An isoleucine stands out on one helix of this target, a DUF5675 family protein from Hallella. Its branched, oily side chain sits between a small serine and a small alanine, with loops of more polar residues nearby. The starting binder was an 84-residue miniprotein.

Target sequence: MQLTLQRYFFSDNYTLGRLYSGNHLICETLEPPSSHLNKHNPLRLIRKAKADGKRAIPKGVYELVMSYSPRFGKRYPRLHGVPGYEGILIHPGNYPADTKGCILPGWNRHPGMVSGSIAATAEIIGIAERAAAWGEKLTLKVVEEHYERSEYFDEVA

Starting binder: MKNFEIPYMSPMDFMAEVEAEAKKKGLSLNEALKLMGELMKGVVEKAKKSGYSDEKIALVADIAEDYYKDYAVMIAMKKEEEKQ

Structure prediction before any mutation:
């Protein structure tokens, strides 16, 4: 089973996306500013983009696994194999300040935030738990809508 | 991006404060939900008394309702956990 996170809004302060199962919109997402890189870019470039501050994870396909978080004292969906990052979760949050790279699900009803993040997280947890119960692998595909700016970071490399 | 002038806590931080107060007072889950509703009404009433435009008051009310609904989901999840 594959979920798709399609990023559709980019700013210096945050990134908004839409999370899909096939054609079904589950929720929107809030992330830090995008580097516009993908997971196959050189690790040094990914680290350099992150070193300028909080940064959304590279584009790519990542396995989602329910994982205990000592930070939150709860199990959340965790992304595996994110180059240059550790402990990337999908967890509740409303604002850019609530994430350094984790994905905050909810609804962008007002500028600079998502609402209903607990409910949206619970829905994603339900999907992940059902996949695990059936022995089905769950992946998250991270892509960007209408972005043609990866050359900015190539020039810095 | 429009700046929201009323400070926001994250939903997790705000709900943790409500839960701490509920625990201190020995409130049930339903009583904690009622407390959250009363606090959200207070936020809206403060906005009405703060000289805000009707548009800004509606924005505050919409956000307050979203927090209440999200808290209600958390309460429902906790009730389900208690059955297990």
């Amino acid at each position: 089973m594959q979920l798709t996170l399609q990023r559709y809004f980019f700013s210096d302060n945050y990134t908004l996306g839409r999370l899909y199962s096939g054609n079904h919109l589950i929720c929107e997402t809030l992330e830090p500013p995008s580097s516009h890189l993908n997971k196959h870019n050189p690790l040094r470039l990914i680290r350099k983009a992150k070193a300028d501050g909080k940064r959304a994870i590279p584009k790519g396909v990542y396995e989602l696994v329910m994982s205990y978080s000592p930070r939150f004292g709860k199990r959340y969906p965790r992304l595996h194999g994110v180059p240059g990052y550790e402990g990337i979760l999908i967890h509740p949050g409303n604002y850019p300040a609530d994430t350094k790279g984790c994905i905050l699900p909810g609804w962008n009803r007002h500028p600079g935030m998502v609402s209903g993040s607990i409910a949206a997280t619970a829905e994603i947890i339900g999907i992940a738990e059902r996949a695990a119960a059936w022995g089905e692998k769950l992946t998250l595909k991270v892509v960007e809508e209408h972005y043609e700016r990866s050359e900015y970071f190539d020039e810095v490399a | 991006m429009k700046n929201f002038e009323i400070p926001y806590m994250s939903p997790m931080d705000f709900m943790a404060e409500v839960e701490a107060e509920a625990k201190k007072k020995g409130l049930s889950l339903n009583e904690a939900l009622k407390l959250m509703g009363e606090l959200m009404k207070g936020v809206v009433e403060k906005a009405k008394k703060s000289g805000y435009s009707d548009e800004k008051i509606a924005l505050v009310a919409d956000i307050a309702e979203d927090y209440y609904k999200d808290y209600a989901v958390m309460i429902a999840m906790k009730k389900e956990e208690e059955k297990q």

Every structure and verdict here came from computation, and no affinity was measured. A script made swaps in the binder, and each candidate was compared with the incumbent, the best design up to that point. The first incumbent was the starting binder, which had no reliable placement on the target.

## Candidate 1: position 66

Asp66Met, in the binder's third helix, weakened predicted binding. It traded a negative charge for a flexible, greasy side chain. Neither version docked convincingly, so no contact could explain the decline.

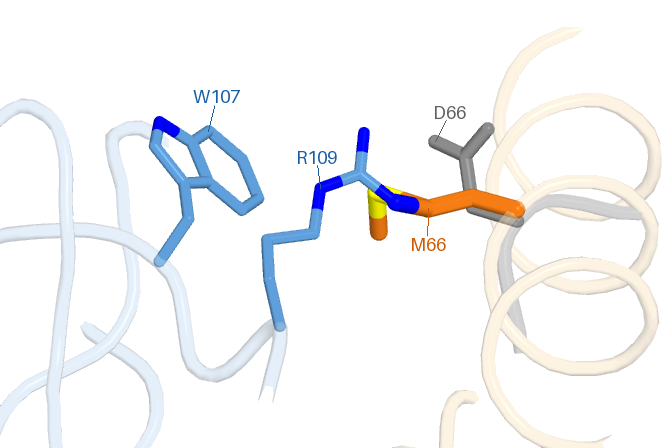
Asp66Met near target Trp107 and Arg109, with the old binder laid onto the new pose, the old side chain gray, the new one orange and target residues blue. Each close-up shows one of several predicted models, with close polar atoms joined by dashes; the text follows the consensus of the predictions, so the two can differ.

## Candidate 2: positions 2 and 9

Lys2Val and Met9Arg together had an essentially neutral predicted effect. The pair removed a positive charge from one spot in the binder's opening loop and added one at another. The placement remained uncertain, and the starting design stayed.

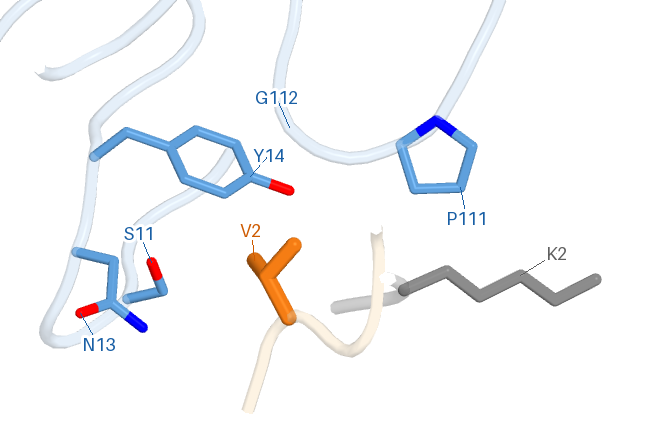
Lys2Val with target Ser11, Asn13, Tyr14, Pro111 and Gly112, the old binder laid onto the new pose.

## Candidate 3: position 8

With Tyr8Leu, predicted binding stayed about level. The leucine, smaller and no longer aromatic, found no lasting contact with the target from its place in the loop. The swap was not kept.

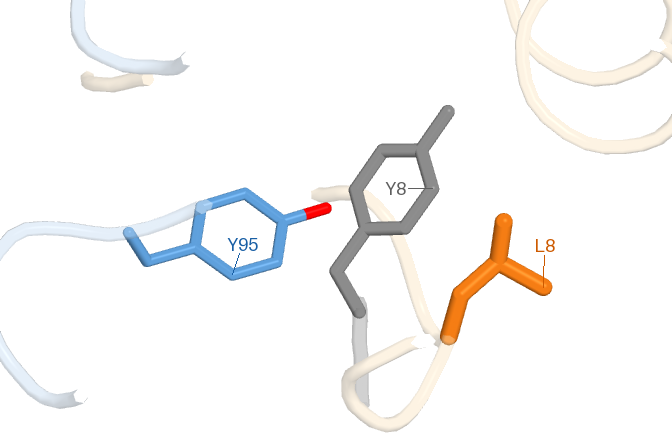
Tyr8Leu shown with target Tyr95.

## Candidate 4: positions 66 and 70

The predicted effect of Asp66Asn with Asp70Phe was negative. Both swaps stripped an acid from the third helix, one leaving an amide and the other a bulky ring. With no trustworthy pose before or after, the loss could not be traced to a contact or to either swap alone.

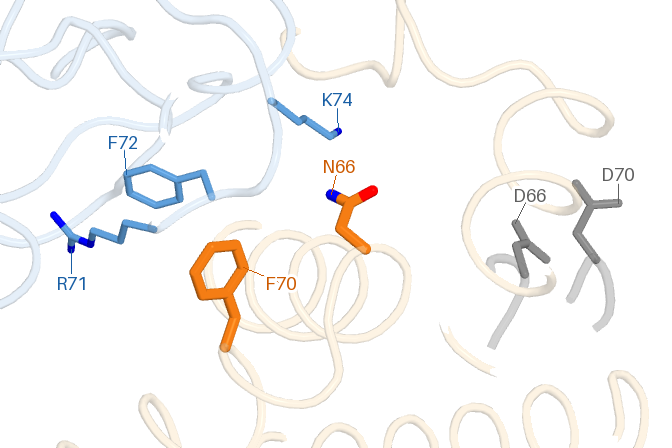
Asp70Phe and Asp66Asn with target Arg71, Phe72 and Lys74, the old binder laid onto the new pose.

## Candidate 5: position 11

Pro11Thr made predicted binding much stronger. The binder now had a defined pose, in which Thr11, in its first helix, made a backbone hydrogen bond to target Asn94 and packed against both Asn94 and Ile118.

Proline lacks a backbone NH and restricts the chain's shape, so removing it plausibly let this segment settle against the target's loop. This candidate became the incumbent.

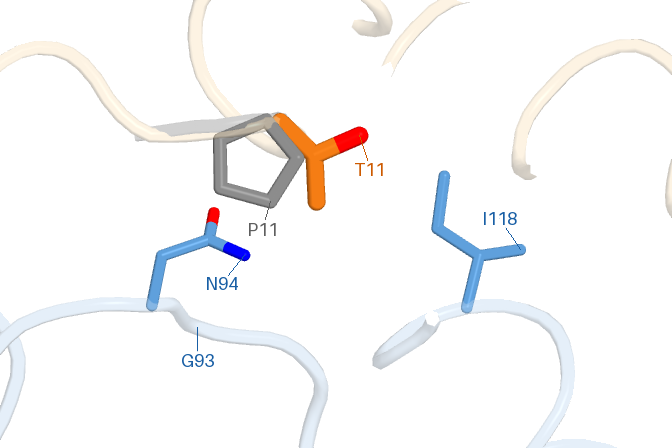
Pro11Thr beside target Gly93, Asn94 and Ile118.

## Candidate 6: position 74

Predicted binding was far weaker after Met74Val. Both side chains rested on target Ile118 from the third helix, so a change of partner did not explain the drop. Valine is shorter and may have covered the isoleucine less well, and its branching close to the backbone also suits helices poorly.

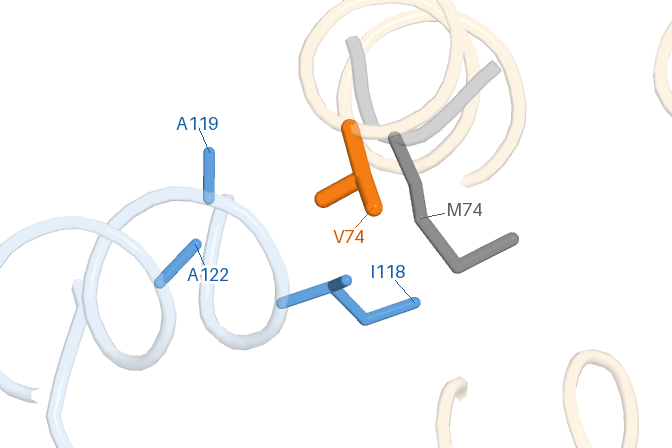
Met74Val with target Ile118, Ala119 and Ala122.

## Candidate 7: position 62

Asp62Tyr had a strongly negative predicted effect. In the incumbent, this third-helix aspartate formed a salt bridge with target Arg109 and a hydrogen bond to target His110. With tyrosine, the binder no longer docked reliably. A large neutral ring probably could not replace a compact acid facing an arginine.

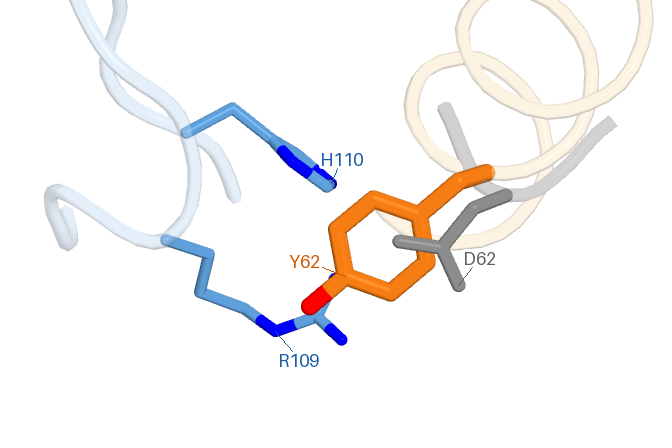
Asp62Tyr with target Arg109 and His110, the variant laid onto the earlier design's pose.

## Candidate 8: position 10

Ser10Tyr gave weaker predicted binding. The loop serine had leaned on target Asn94, and the tyrosine reached target Tyr95 as well. Next door, however, binder Thr11 lost its backbone hydrogen bond and its packing on Asn94 and Ile118, touching target Asp98 instead. The bigger ring seems to have gained its contact by displacing a more valuable neighbor.

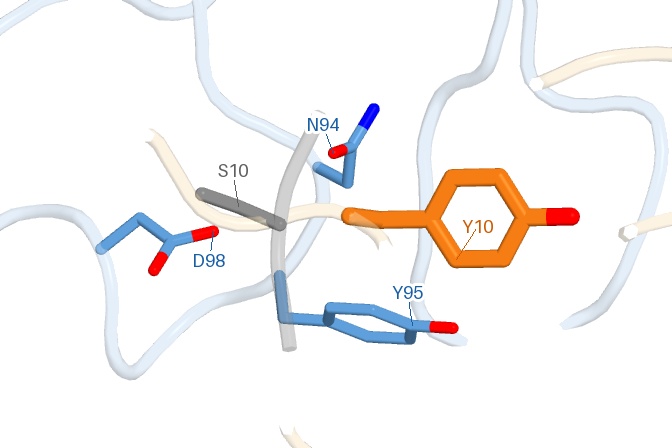
Ser10Tyr among target Asn94, Tyr95 and Asp98.

## Candidate 9: positions 63 and 70

Combining Ile63Leu and Asp70Thr weakened predicted binding sharply, and the pose became unreliable. Binder Ile63 had packed against target His110 and Met113. Binder Asp70 had lain against target Gly116 and Ile118 while hydrogen bonding to the backbone of Ser117, Ile118 and Ala119.

That arrangement resembles a helix cap, in which a carboxylate accepts bonds from the exposed NH groups at the start of a helix. Threonine would probably imitate it poorly, although the leucine may have shared the blame.

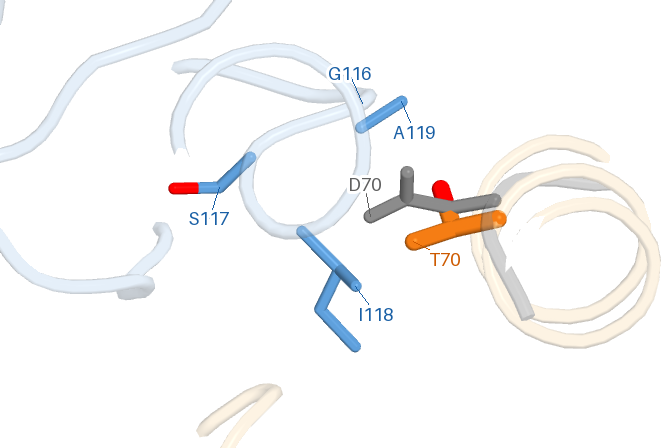
Asp70Thr beside target Gly116, Ser117, Ile118 and Ala119.

## Candidate 10: positions 62 and 67

For Asp62Asn with Tyr67Leu, the predicted effect was negative. Asn62 lost the salt bridge to target Arg109 and only grazed His110. Further along the third helix, Tyr67 had packed on target Asn94 and hydrogen bonded to Tyr95, whereas leucine merely brushed Asn94.

The binder's Tyr8 and Met9 picked up contacts with target Tyr95, and Tyr8 with Asp98, while its Ser10 and Thr11 stopped packing on Asn94. Either the missing charge or the missing ring could have driven the decline.

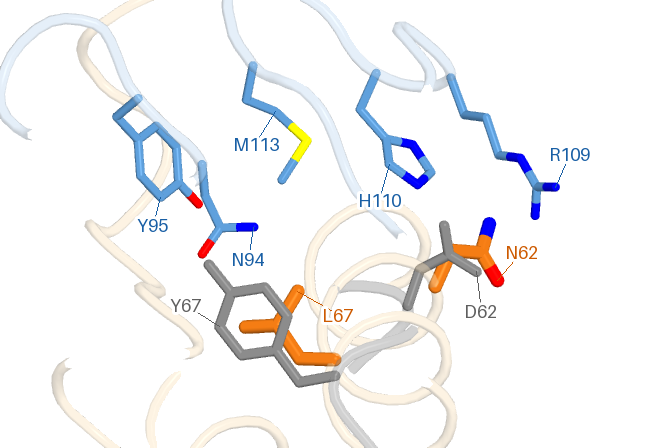
Tyr67Leu and Asp62Asn with target Asn94, Tyr95, Arg109, His110 and Met113.

## Candidate 11: positions 7 and 11

Pro7Leu with Thr11Met strengthened predicted binding. Met11 kept the backbone hydrogen bond to target Asn94 and the packing on Ile118, but no longer packed on Asn94. In the loop, Leu7 showed no consistent contact where proline had made a backbone hydrogen bond to target Tyr95, and binder Tyr67 lost its own bond to that residue.

These contacts did not account for the gain. Methionine may have suited the oily isoleucine better, or the loop may have benefited from losing a proline. Both swaps passed into the new incumbent.

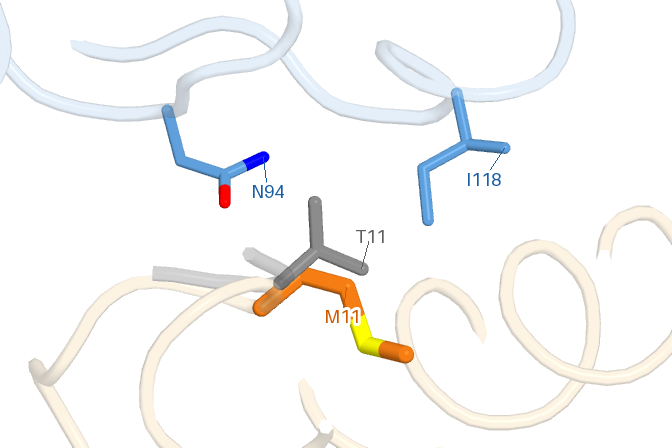
Thr11Met next to target Asn94 and Ile118.

## Candidate 12: position 74

The predicted effect of Met74Tyr was positive. Like methionine and valine before it, tyrosine packed on target Ile118. The order of the three suggested that reach and surface area mattered here, with a broad ring covering the isoleucine best and short valine worst. Tyr74 was carried forward.

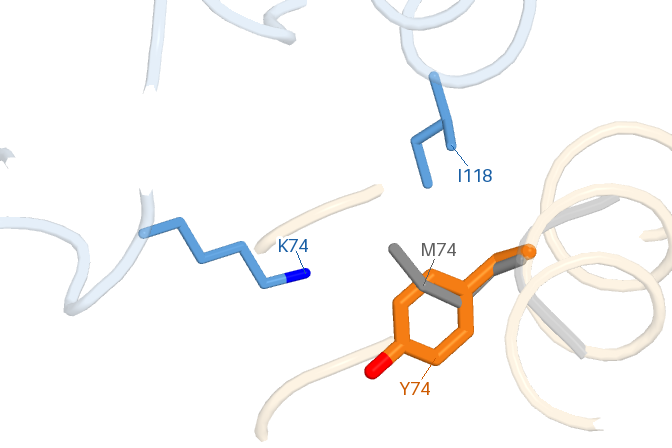
Met74Tyr with target Lys74 and Ile118.

## Candidate 13: position 6

Ile6Arg left predicted binding weaker. The isoleucine's backbone had hydrogen bonded to target Tyr95, while the arginine only packed against it. Binder Ile63 gained a contact with target His110, but that apparently did not make up for loosening the loop's hold.

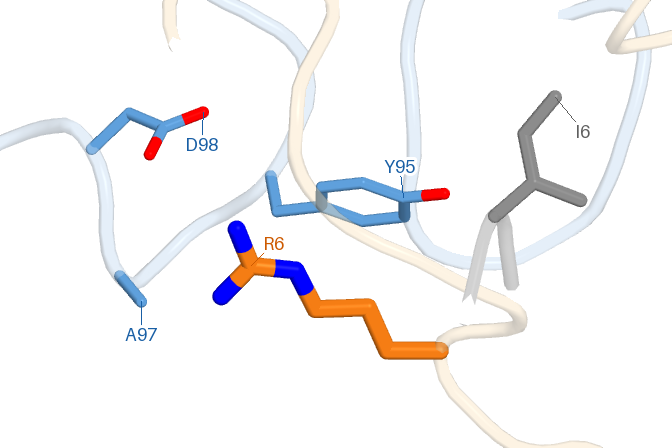
Ile6Arg with target Tyr95, Ala97 and Asp98, the old binder laid onto the new pose.

## Candidate 14: position 67

A large fall in predicted binding followed Tyr67Arg. Arginine made a hydrogen bond to target Tyr95 but gave up the ring's packing on Asn94, and binder Ser10 lost its contact with Asn94 too. Together with the earlier leucine, this suggested that a broad ring against the asparagine was worth more than a new polar link.

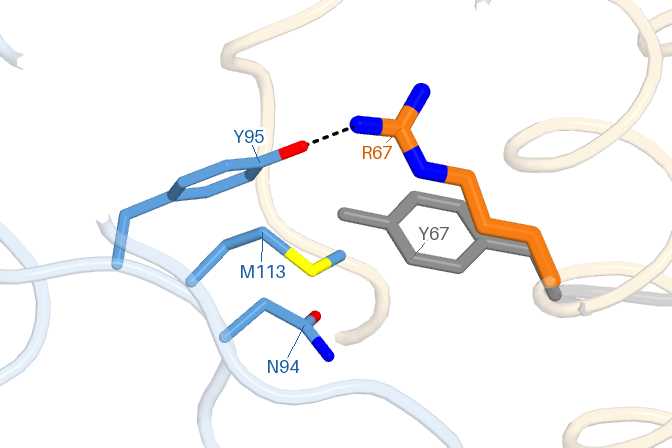
Tyr67Arg with target Asn94, Tyr95 and Met113.

## Candidate 15: position 8

Tyr8Asn left predicted binding roughly unchanged. Old and new side chains alike only skimmed target Tyr95. As with leucine earlier, this loop position seemed indifferent to losing its ring, and the incumbent kept Tyr8.

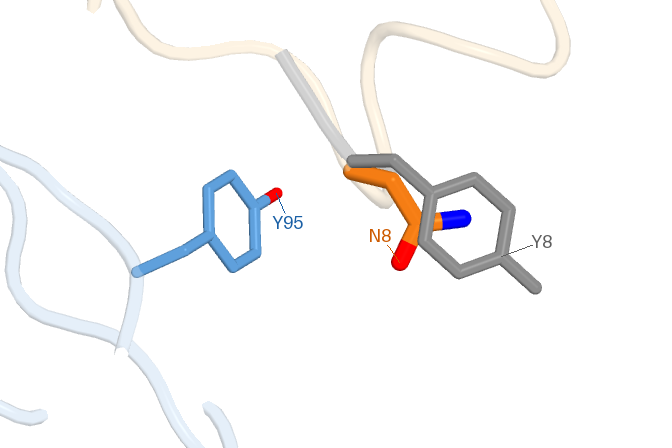
Tyr8Asn near target Tyr95.

## Candidate 16: positions 9 and 62

Met9Tyr and Asp62Leu together had a heavily negative predicted effect. Position 9 gave up only a faint touch on target Tyr95, but Leu62 lost all the aspartate's links to target Arg109 and His110. The binder shifted, breaking the packing of its Ile63 on target Met113 and a backbone hydrogen bond that its Leu7 made to Tyr95 in the current incumbent.

The missing acid was the likelier cause, since every replacement of Asp62 had accompanied a decline, though this pair could not isolate it.

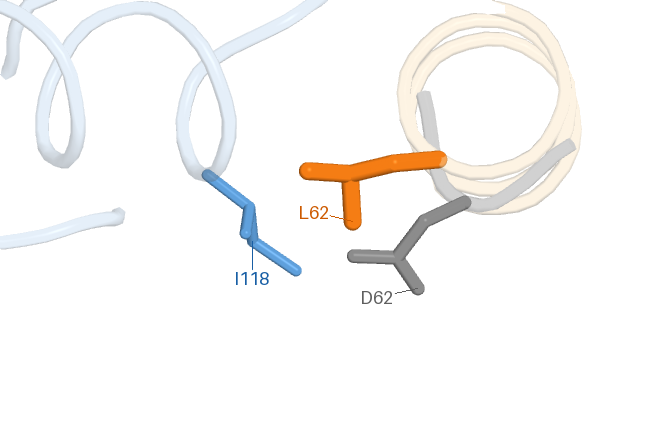
Asp62Leu with target Ile118, the old binder laid onto the new pose.

## Candidate 17: position 15

Met15Arg made predicted binding much weaker. This first-helix methionine had only lightly touched target Lys74 and Ile118. Arginine still grazed Ile118, but the whole binder moved. Such faint contacts hardly explained the loss, though a positive charge near a lysine and an oily patch may have been unwelcome.

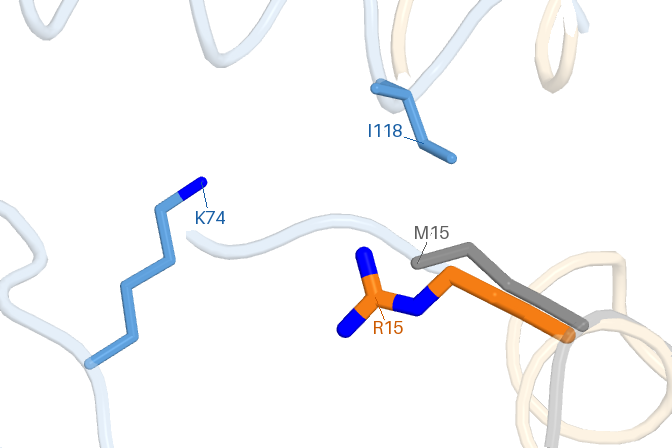
Met15Arg with target Lys74 and Ile118.

## Candidate 18: position 11

With Met11Asp, the predicted effect was strongly negative. Aspartate kept the backbone hydrogen bond to target Asn94, added a side-chain one and still touched Ile118. Binder Met12 and Met15 gained packing on target Phe72 and Ile118 respectively, while binder Asp62 stopped packing on His110.

The added contacts probably could not repay the cost of pulling a charge out of water and pressing it against isoleucine. Uncharged threonine and methionine had avoided that cost.

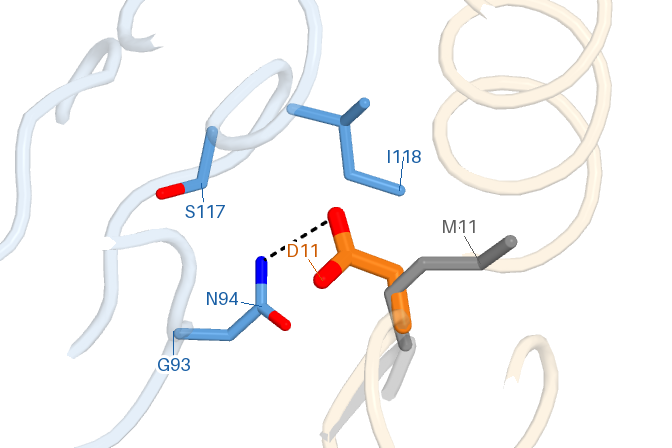
Met11Asp with target Gly93, Asn94, Ser117 and Ile118.

## What the predictions favored

The best design was candidate 12, which differed from the start by Pro7Leu, Pro11Met and Met74Tyr. Its modelled interface was confident and its predicted binding far stronger than the starting binder's.

Final binder: MKNFEILYMSMMDFMAEVEAEAKKKGLSLNEALKLMGELMKGVVEKAKKSGYSDEKIALVADIAEDYYKDYAVYIAMKKEEEKQ

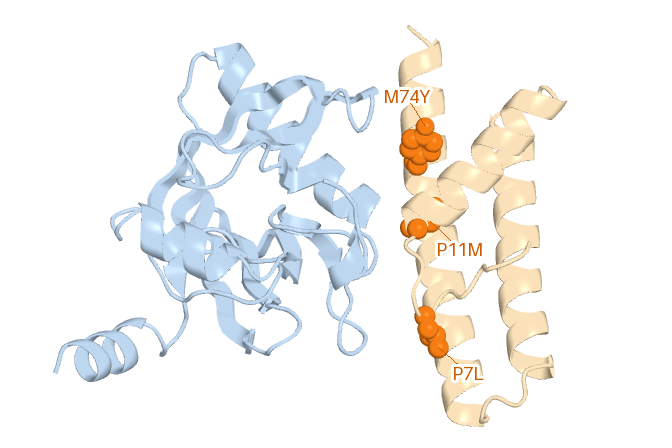
The whole final complex, with the target pale blue, the binder pale orange and side chains that differ from the start as orange spheres.

The predictions favored surrounding target Ile118 with sizeable uncharged side chains, namely binder Met11, Met12 and Tyr74. Binder Val73 and Met77 extended that patch to target Ala119 and Ala122, although these two and Met12 were never varied.

They also favored acids along the third helix: Asp62 facing target Arg109 and His110, Asp66 facing Arg109 and Ser115, and Asp70 against the backbone of target residues 117 to 119. The evidence was clearest for Asp62, since Asp66 was changed only before a pose emerged and Asp70 only in pairs. Alongside them, binder Leu59 and Ile63 packed on target His110 and Met113.

At target Asn94 and Tyr95, the preferred arrangement was backbone hydrogen bonds from binder positions 6, 7 and 11, a small residue at 10 and an aromatic ring at 67. Position 8 was tolerant, and the like-charge approach of binder Asp13 to target Asp98 went untested.

The changes to avoid, by these predictions, were proline or aspartate at 11, a bulky ring at 10, a short branched residue at 74, arginine at 6, 15 or 67, and removal of the acid at 62.